Biochemist: This site mixes exposed hydrophobic side chains with acids and a lysine, so a binder has to cover greasy patches without stranding charges. The protein is holo-ACP synthase from Bacillota, and the binder is a nanobody, both numbered sequentially rather than by an antibody scheme.

Target: MILGIGTDLVELKRIVQVGEDALASKILTFSERAIYEKKKKKSEFLGGRFAAKEAISKAFGTGIGRFIAFQDIEILPNELGQPVVSIASIVWEKTERKPATIHLTITHSHEYAVAFAILEQRVWNE

Starting nanobody: QVQLQESGGGLVQAGGSLRLSCAASGSTSSITEMGWYRQAPGKQREFVAISHRGETLYAGSVKGRFTISRDNAKNTVYLQMNSLEPEDTAVYYCNVRQSGRQYWGQGTQVTVSA

The two are predicted to dock like this:
């Protein structure tokens, strides 16, 4: 069952204007920061993660704030390089939800990053 | 990888206290969340307490009686359990989140006699 969807669009020039390292400190987890430090196109990575975390928060229906913070959301590549979303357990307990699946896709142009997220509840109570 | 070692369980009379410990070892610098869950016989595992980036949250049934704390220098999370009731009888599991994955301890038995 789909519980929510969200999307967000981010202008990469704004990421540069805000300051990449300052924004990284606010929105990235420790493990995401390690990946960020190795990136050649830092603003593209950071814009993608910002858009993704905003989109996820919209799929929850809360936005970023009291119930879900940027660092409650962790997006790491699997062995195939696909983004895998992990949500801190405290978020599920604060929202009184059973843990659910988040589907995420991120795309870029040279000027923008866009993300779409779907929050899906598994039906079988596993 | 992270390895978890729980301790501090046992048998206690109703109204008594216990303190559970869970030490994390291995690569611990990326641990974001530590917490406690419990599973009573014939029941599903349930949330007890979570500590995440300085925020704490408790299940309603234990709020005011249980306290979670962390020692970051030792990579250890504690659960102080006061005013124990027979309904608190369960296997208590330590949980940590690191690098998008959850790790569970082996569990420690807490038995509260009437």
């Amino acid at each position: 069952m789909i519980l929510g969807i969200g999307t967000d669009l981010v202008e990469l020039k704004r990421i540069v204007q805000v300051g990449e390292d300052a924004l990284a400190s606010k929105i990235l987890t420790f493990s995401e920061r390690a990946i960020y430090e190795k990136k050649k196109k830092k603003s593209e990575f950071l814009g993608g993660r910002f858009a993704a975390k905003e989109a996820i928060s919209k799929a929850f229906g809360t936005g970023i704030g009291r119930f879900i913070a940027f660092q409650d959301i962790e997006i790491l590549p699997n062995e195939l390089g696909q983004p895998v979303v992990s949500i801190a357990s405290i978020v599920w307990e604060k929202t009184e939800r059973k843990p659910a699946t988040i589907h995420l896709t991120i795309t870029h142009s040279h000027e923008y990053a866009v993300a779409f997220a779907i929050l899906e509840q598994r039906v079988w109570n596993e | 990888q992270v390895q978890l070692q729980e301790s501090g369980g046992g048998l206690v009379q109703a109204g008594g206290s216990l303190r559970l410990s869970c030490a994390a070892s291995g690569s611990t610098s990326s641990i974001t969340e530590m917490g406690w869950y419990r599973q009573a016989p014939g029941k599903q595992r349930e949330f007890v307490a979570i500590s995440h980036r300085g925020e704490t949250l408790y299940a309603g049934s234990v709020k005011g009686r249980f306290t979670i704390s962390r020692d970051n220098a030792k990579n250890t999370v504690y659960l102080q359990m006061n005013s124990l009731e027979p309904e608190d009888t369960a296997v208590y599991y330590c949980n940590v989140r690191q690098s998008g994955r959850q790790y569970w301890g082996q569990g420690t038995q807490v038995t509260v006699s009437a």

Structural biologist: Every structure and binding effect here is computed, not measured. Each trial is compared with the best design so far, the parent sequence.

Biochemist: Take E33L, R53I and L57I. The binder's Glu33 hydrogen-bonds to the target's Ser89 and the backbone of Ser89 and Ile90, Arg53 bonds to Gln71, and Leu57 rests on Ile90, Glu93 and Lys94. Is binding tightened or loosened?

Structural biologist: Greatly loosened, by the look of the prediction, which finds no reliable pose. Losing Glu33's bonds to the start of a helix could be costly, but the replacements can't be separated.

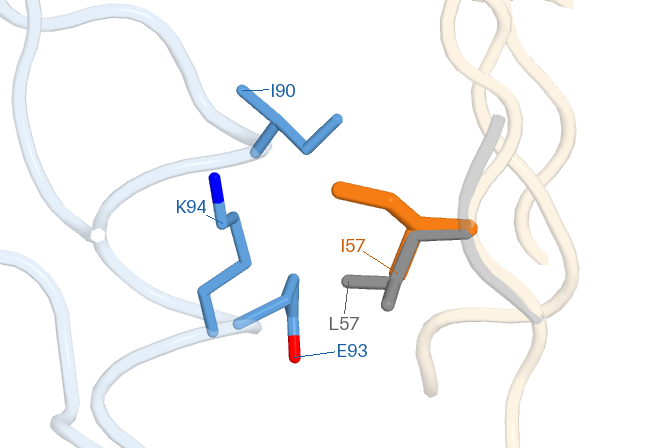
L57I overlaid on the parent's pose near Ile90, Glu93 and Lys94, with the old side chain gray, the new one orange and target residues blue. Throughout, dashed lines are the polar contacts of just the one model drawn; the text counts only contacts that most of the models share.

Biochemist: Are L57P and G100L an upgrade? Leu57 lies against that helix, and the backbone of Gly100, in CDR3, bonds to the target's Glu74.

Structural biologist: No, a steep predicted downgrade, with no convincing placement. Proline may distort the backbone, or leucine may crowd glycine's spot.

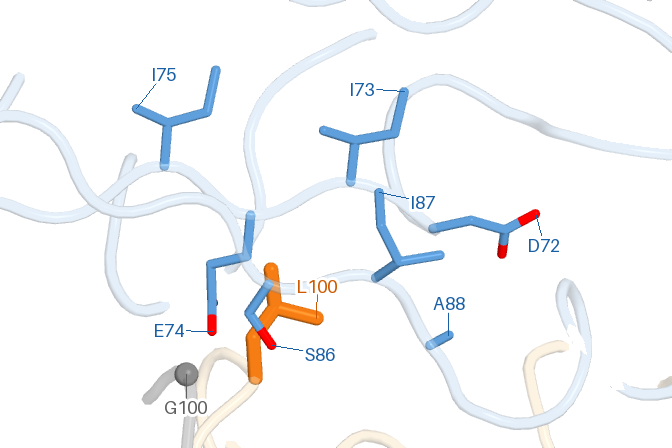
G100L overlaid on the parent's pose near target Glu74 and Ser86.

Biochemist: Would I regret ordering E33M, R53Q and L57Y, at the positions facing Ser89, Gln71 and Ile90?

Structural biologist: Probably; predicted binding gets much worse, and the pose is uncertain. Methionine can't reproduce Glu33's hydrogen bonds, though that is only one suspect.

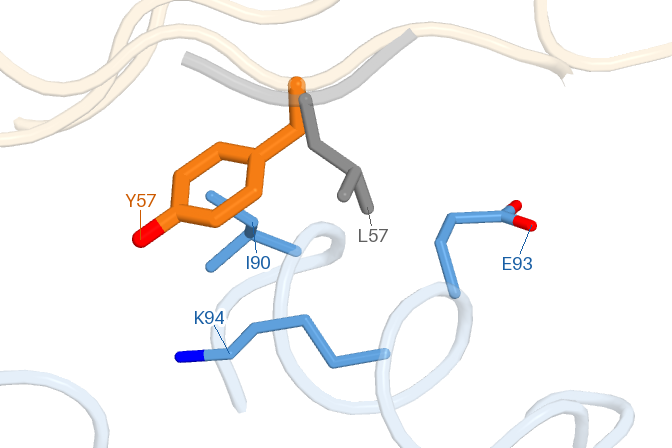
L57Y overlaid on the parent's pose beside target Ile90, Glu93 and Lys94.

Biochemist: Evaluate H52Y with E55L, in CDR2. His52 bonds to the target's Asp72 and touches Ala88 and Ile90; Glu55 touches Ile90 and forms a salt bridge with Lys94.

Structural biologist: It probably underperforms the parent sequence by far, as no dependable complex emerges. Leucine can't pair with lysine, and tyrosine may be too long.

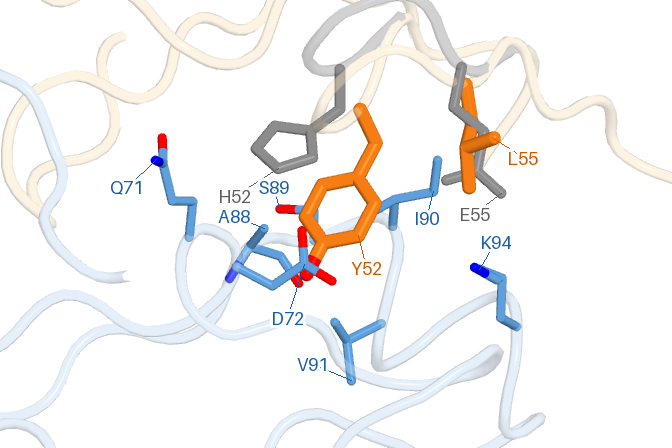
H52Y and E55L overlaid on the parent's pose near target Asp72, Ile90 and Lys94.

Biochemist: Can I order H52W with R97I without losing binding? His52 meets Asp72, while Arg97 in CDR3 bonds to the target's Ser86, Ser89 and Ile87 backbone and touches Ala88.

Structural biologist: No, predicted binding drops sharply, without a trustworthy pose. Tryptophan may not fit, and isoleucine offers neither charge nor side-chain hydrogen bonds.

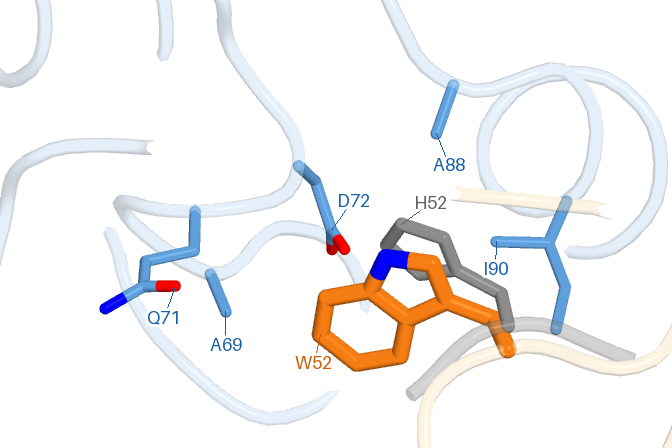
H52W overlaid on the parent's pose near target Asp72, Ala88 and Ile90.

Biochemist: Would you expect I50T, R97N and G100Y to destabilise the complex? Ile50 sits against the target's Ser89 and Ile90, Arg97 reaches Ser86, and Gly100 meets Glu74.

Structural biologist: Yes, severely, in the model, and no clear arrangement survives. Less hydrophobic cover, shorter reach or added bulk could each contribute.

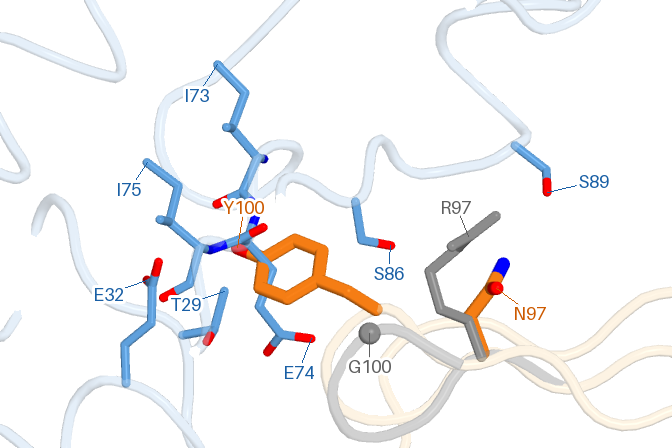
G100Y and R97N overlaid on the parent's pose near target Glu74, Ser86 and Ser89.

Biochemist: Does S99P alone tighten or loosen binding? The binder's Ser99 hydrogen-bonds to the target's Ser31.

Structural biologist: It looks much looser computationally, with no credible docking. Proline removes the hydroxyl, but it also restricts the backbone, which may misshape CDR3.

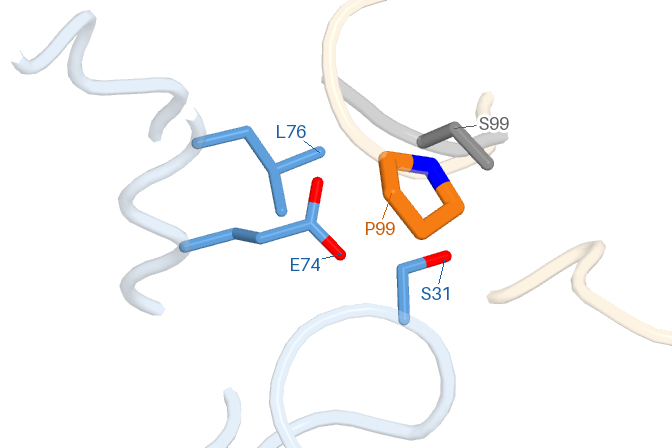
S99P near target Ser31, Glu74 and Leu76.

Biochemist: Are S29P, S30G and Q102F an upgrade? Both CDR1 serines lean on the target's Phe30, and Gln102 grazes Ser89.

Structural biologist: Yes, a predicted upgrade, and this becomes the parent sequence. Pro29 stays against Phe30, Gly30 hardly reaches it, and Phe102 brushes Ser86, Ile87 and Ser89. Arg97 trades its bonds to Ile87 and Ser89 for more contact with Ser86. Proline may suit the aromatic ring, but no replacement earns individual credit.

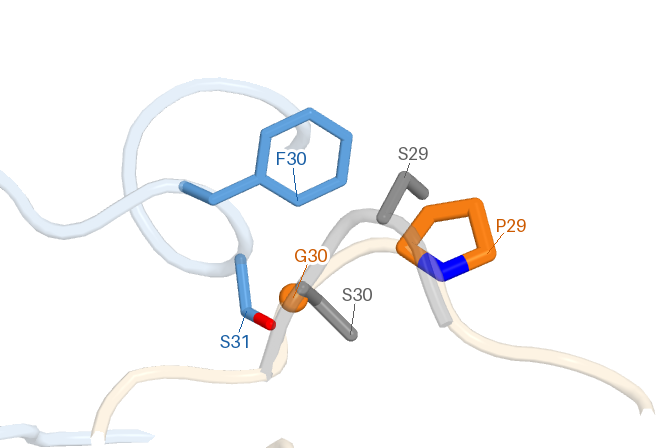
S30G and S29P beside target Phe30 and Ser31.

Biochemist: Would I regret T32S with S99A? Thr32 has no lasting target contact, and Ser99 has that bond to Ser31.

Structural biologist: No, predicted binding improves, so both carry forward. Ser32 also stays clear of the target, and Ala99 skims Ser31, Glu74 and Leu76. The contacts don't explain the gain, but the hydroxyl seems dispensable, suggesting that proline's trouble was its ring.

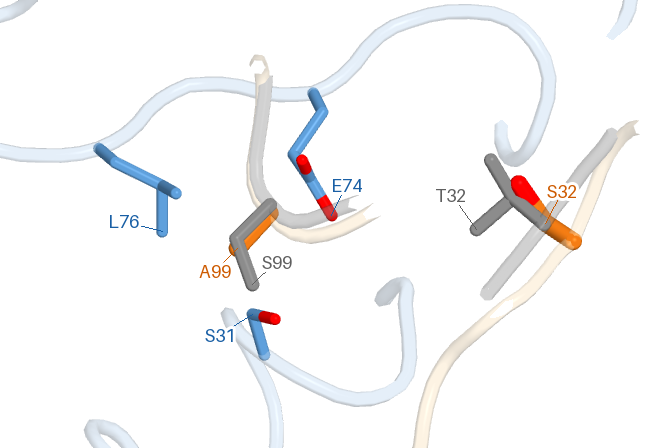
S99A and T32S, with target Ser31, Glu74 and Leu76.

Biochemist: Evaluate G30R, E55R and G100P. Gly30 grazes the target's Phe30, Glu55 pairs with Lys94, and Gly100 bonds to Glu74.

Structural biologist: The variant probably falls far below the parent sequence, and its placement is unresolved. Arg55 could repel Lys94, and Pro100 has no backbone NH to donate.

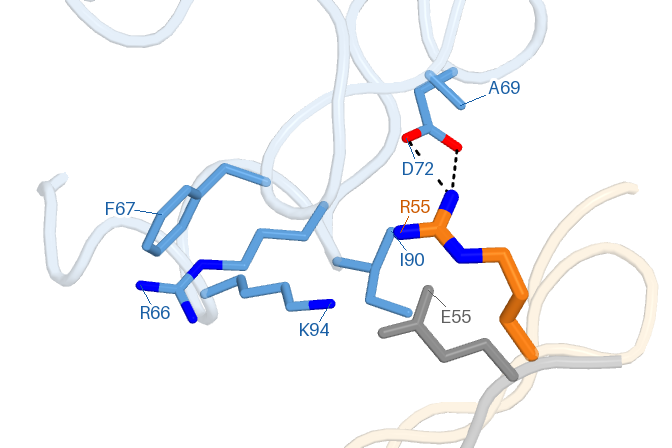
E55R near target Arg66, Ile90 and Lys94.

Biochemist: Can I safely order P29V, R53N and A99N? Pro29 rests on the target's Phe30, Arg53 bonds to Gln71, and Ala99 lightly touches Ser31.

Structural biologist: No, binding likely drops. Val29 still meets Phe30, Asn99 bonds to Ser31, and Gly100 gains a backbone bond to Ser86, but Asn53 scarcely reaches Gln71. That shortened reach might outweigh the new bonds.

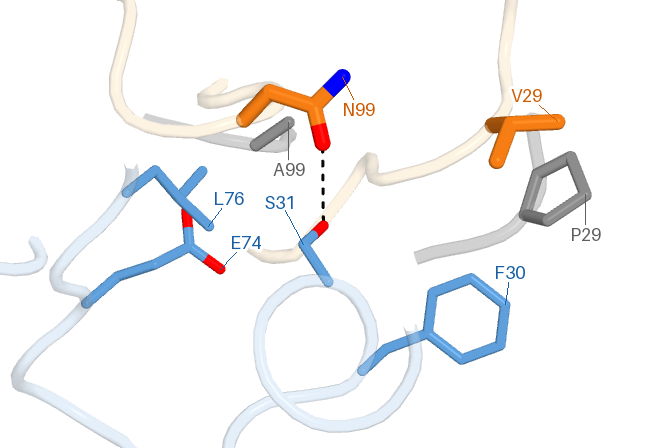
A99N and P29V near target Phe30, Ser31, Glu74 and Leu76.

Biochemist: Would G30I with R97Y destabilise the complex? Gly30 just skims the target's Phe30, while Arg97 bonds to Ser86 and touches Ala88.

Structural biologist: Yes, the modelled complex is much less stable. Ile30 now contacts Phe30 and Tyr97 bonds to Glu74 and Ser86, but Pro29 leaves Phe30 and Glu55 loses its packing against Lys94. Isoleucine may displace its neighbour, and tyrosine removes a positive charge near an acid.

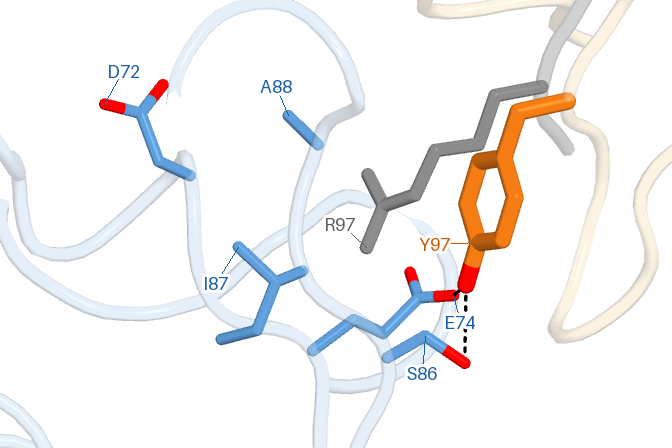
R97Y near target Glu74, Ser86 and Ala88.

Biochemist: Is binding tighter or looser with L57D alone, where leucine covers the target's Ile90, Glu93 and Lys94?

Structural biologist: Far looser in the prediction, with no settled pose. Aspartate probably gives up hydrophobic cover while putting negative charge beside Glu93.

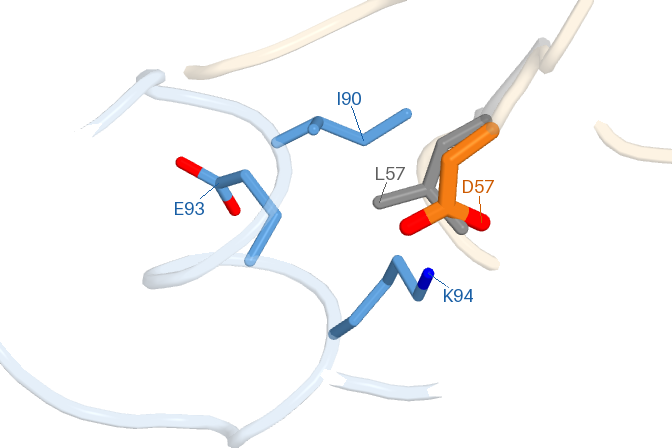
L57D beside target Ile90, Glu93 and Lys94.

Biochemist: Are L57H, R97N and F102L an upgrade? Leu57 covers that same patch, Arg97 holds Ser86, and Phe102 brushes Ser86, Ile87 and Ser89.

Structural biologist: No, a predicted downgrade. His57 keeps the packing and bonds to Glu93's backbone, and the binder's Tyr37 also bonds to Glu93. However, Asn97 has no steady partner, Leu102 only grazes Ser89, and Arg53 loses its Gln71 bond. Asparagine may be too short at 97.

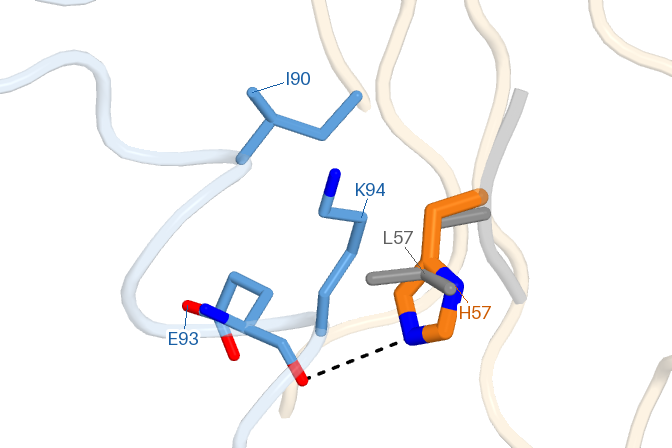
L57H beside target Ile90, Glu93 and Lys94.

Biochemist: Would I regret G30L, L57Y and A99S? Gly30 and Ala99 are marginal contacts near the target's Phe30 and Ser31, and Leu57 lies over Ile90.

Structural biologist: Probably; computed binding is much worse. Yet Leu30 still grazes Phe30, Tyr57 touches the same residues as leucine, and Ser99 regains its Ser31 bond. The contacts leave this loss unexplained.

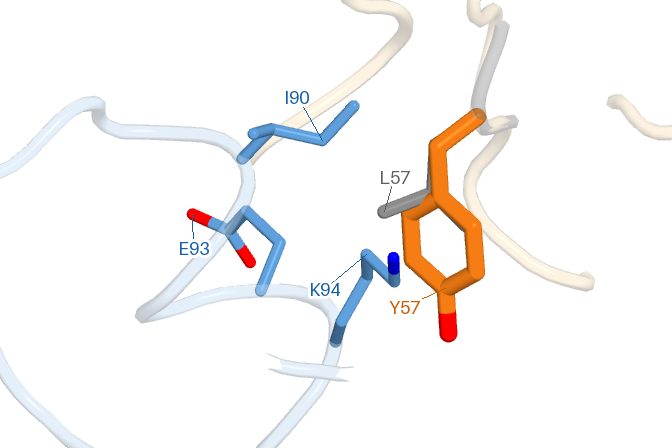
L57Y against target Ile90, Glu93 and Lys94.

Biochemist: Evaluate R97K alone. Arg97 bonds to the side chain and backbone of the target's Ser86 and lies against Ala88.

Structural biologist: It probably outperforms the parent sequence by a wide margin, and it is kept. Lys97 retains a Ser86 bond and the Ala88 contact while forming a salt bridge with Glu74. Its compact charged tip seems to reach that acid better than arginine's broad one; tyrosine bonded there too, but without a charge.

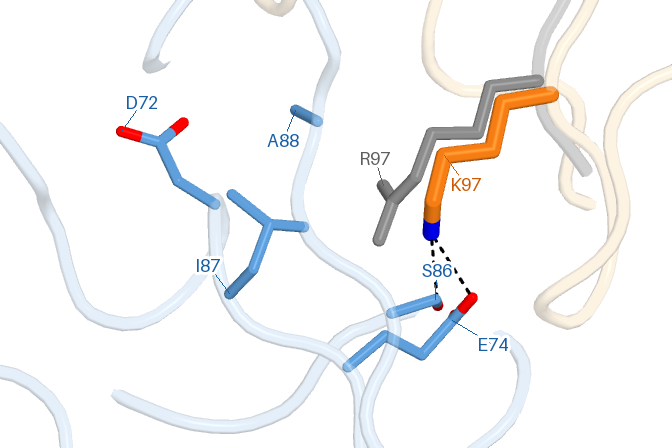
R97K near target Glu74, Ser86 and Ala88.

Biochemist: Which design is best overall?

Structural biologist: That one, combining S29P, S30G, T32S, R97K, S99A and Q102F. It is predicted to bind far better than the start, with a confidently modelled interface.

Final nanobody: QVQLQESGGGLVQAGGSLRLSCAASGSTPGISEMGWYRQAPGKQREFVAISHRGETLYAGSVKGRFTISRDNAKNTVYLQMNSLEPEDTAVYYCNVKQAGRFYWGQGTQVTVSA

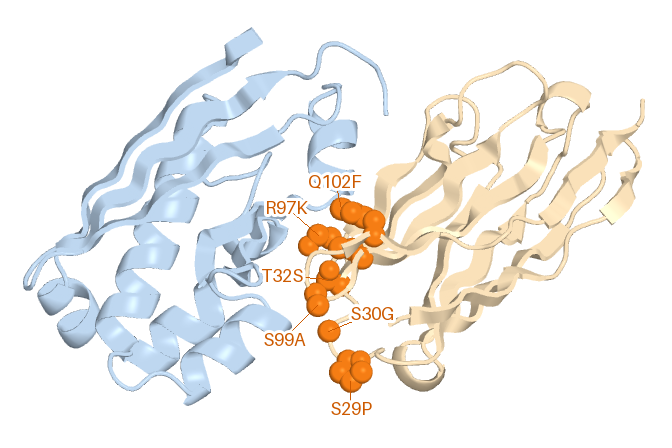
The final complex, with the target pale blue, the binder pale orange and the replaced side chains as orange spheres.

Biochemist: What does this target want from a binder?

Structural biologist: The predictions favor hydrophobic cover for its helix, from binder Ile50 and Leu57 over Ile90 and framework Phe47 against Glu93. Around that they favor matched polar partners: lysine at 97 for Glu74 and Ser86, Glu33 for Ser89 and the adjoining backbone, Glu55 for Lys94, and His52 and Arg53 for Asp72, with which Arg53 forms a salt bridge in the final model. Pro29 covers the target's Phe30, and small residues appear to suit binder positions 30, 99 and 100.

The clearest things to avoid are aspartate at 57 and proline at 99. Uncharged residues at 97, bulk at 30, 52 or 100, and losing either glutamate also look unfavorable, though those were only tried alongside other replacements.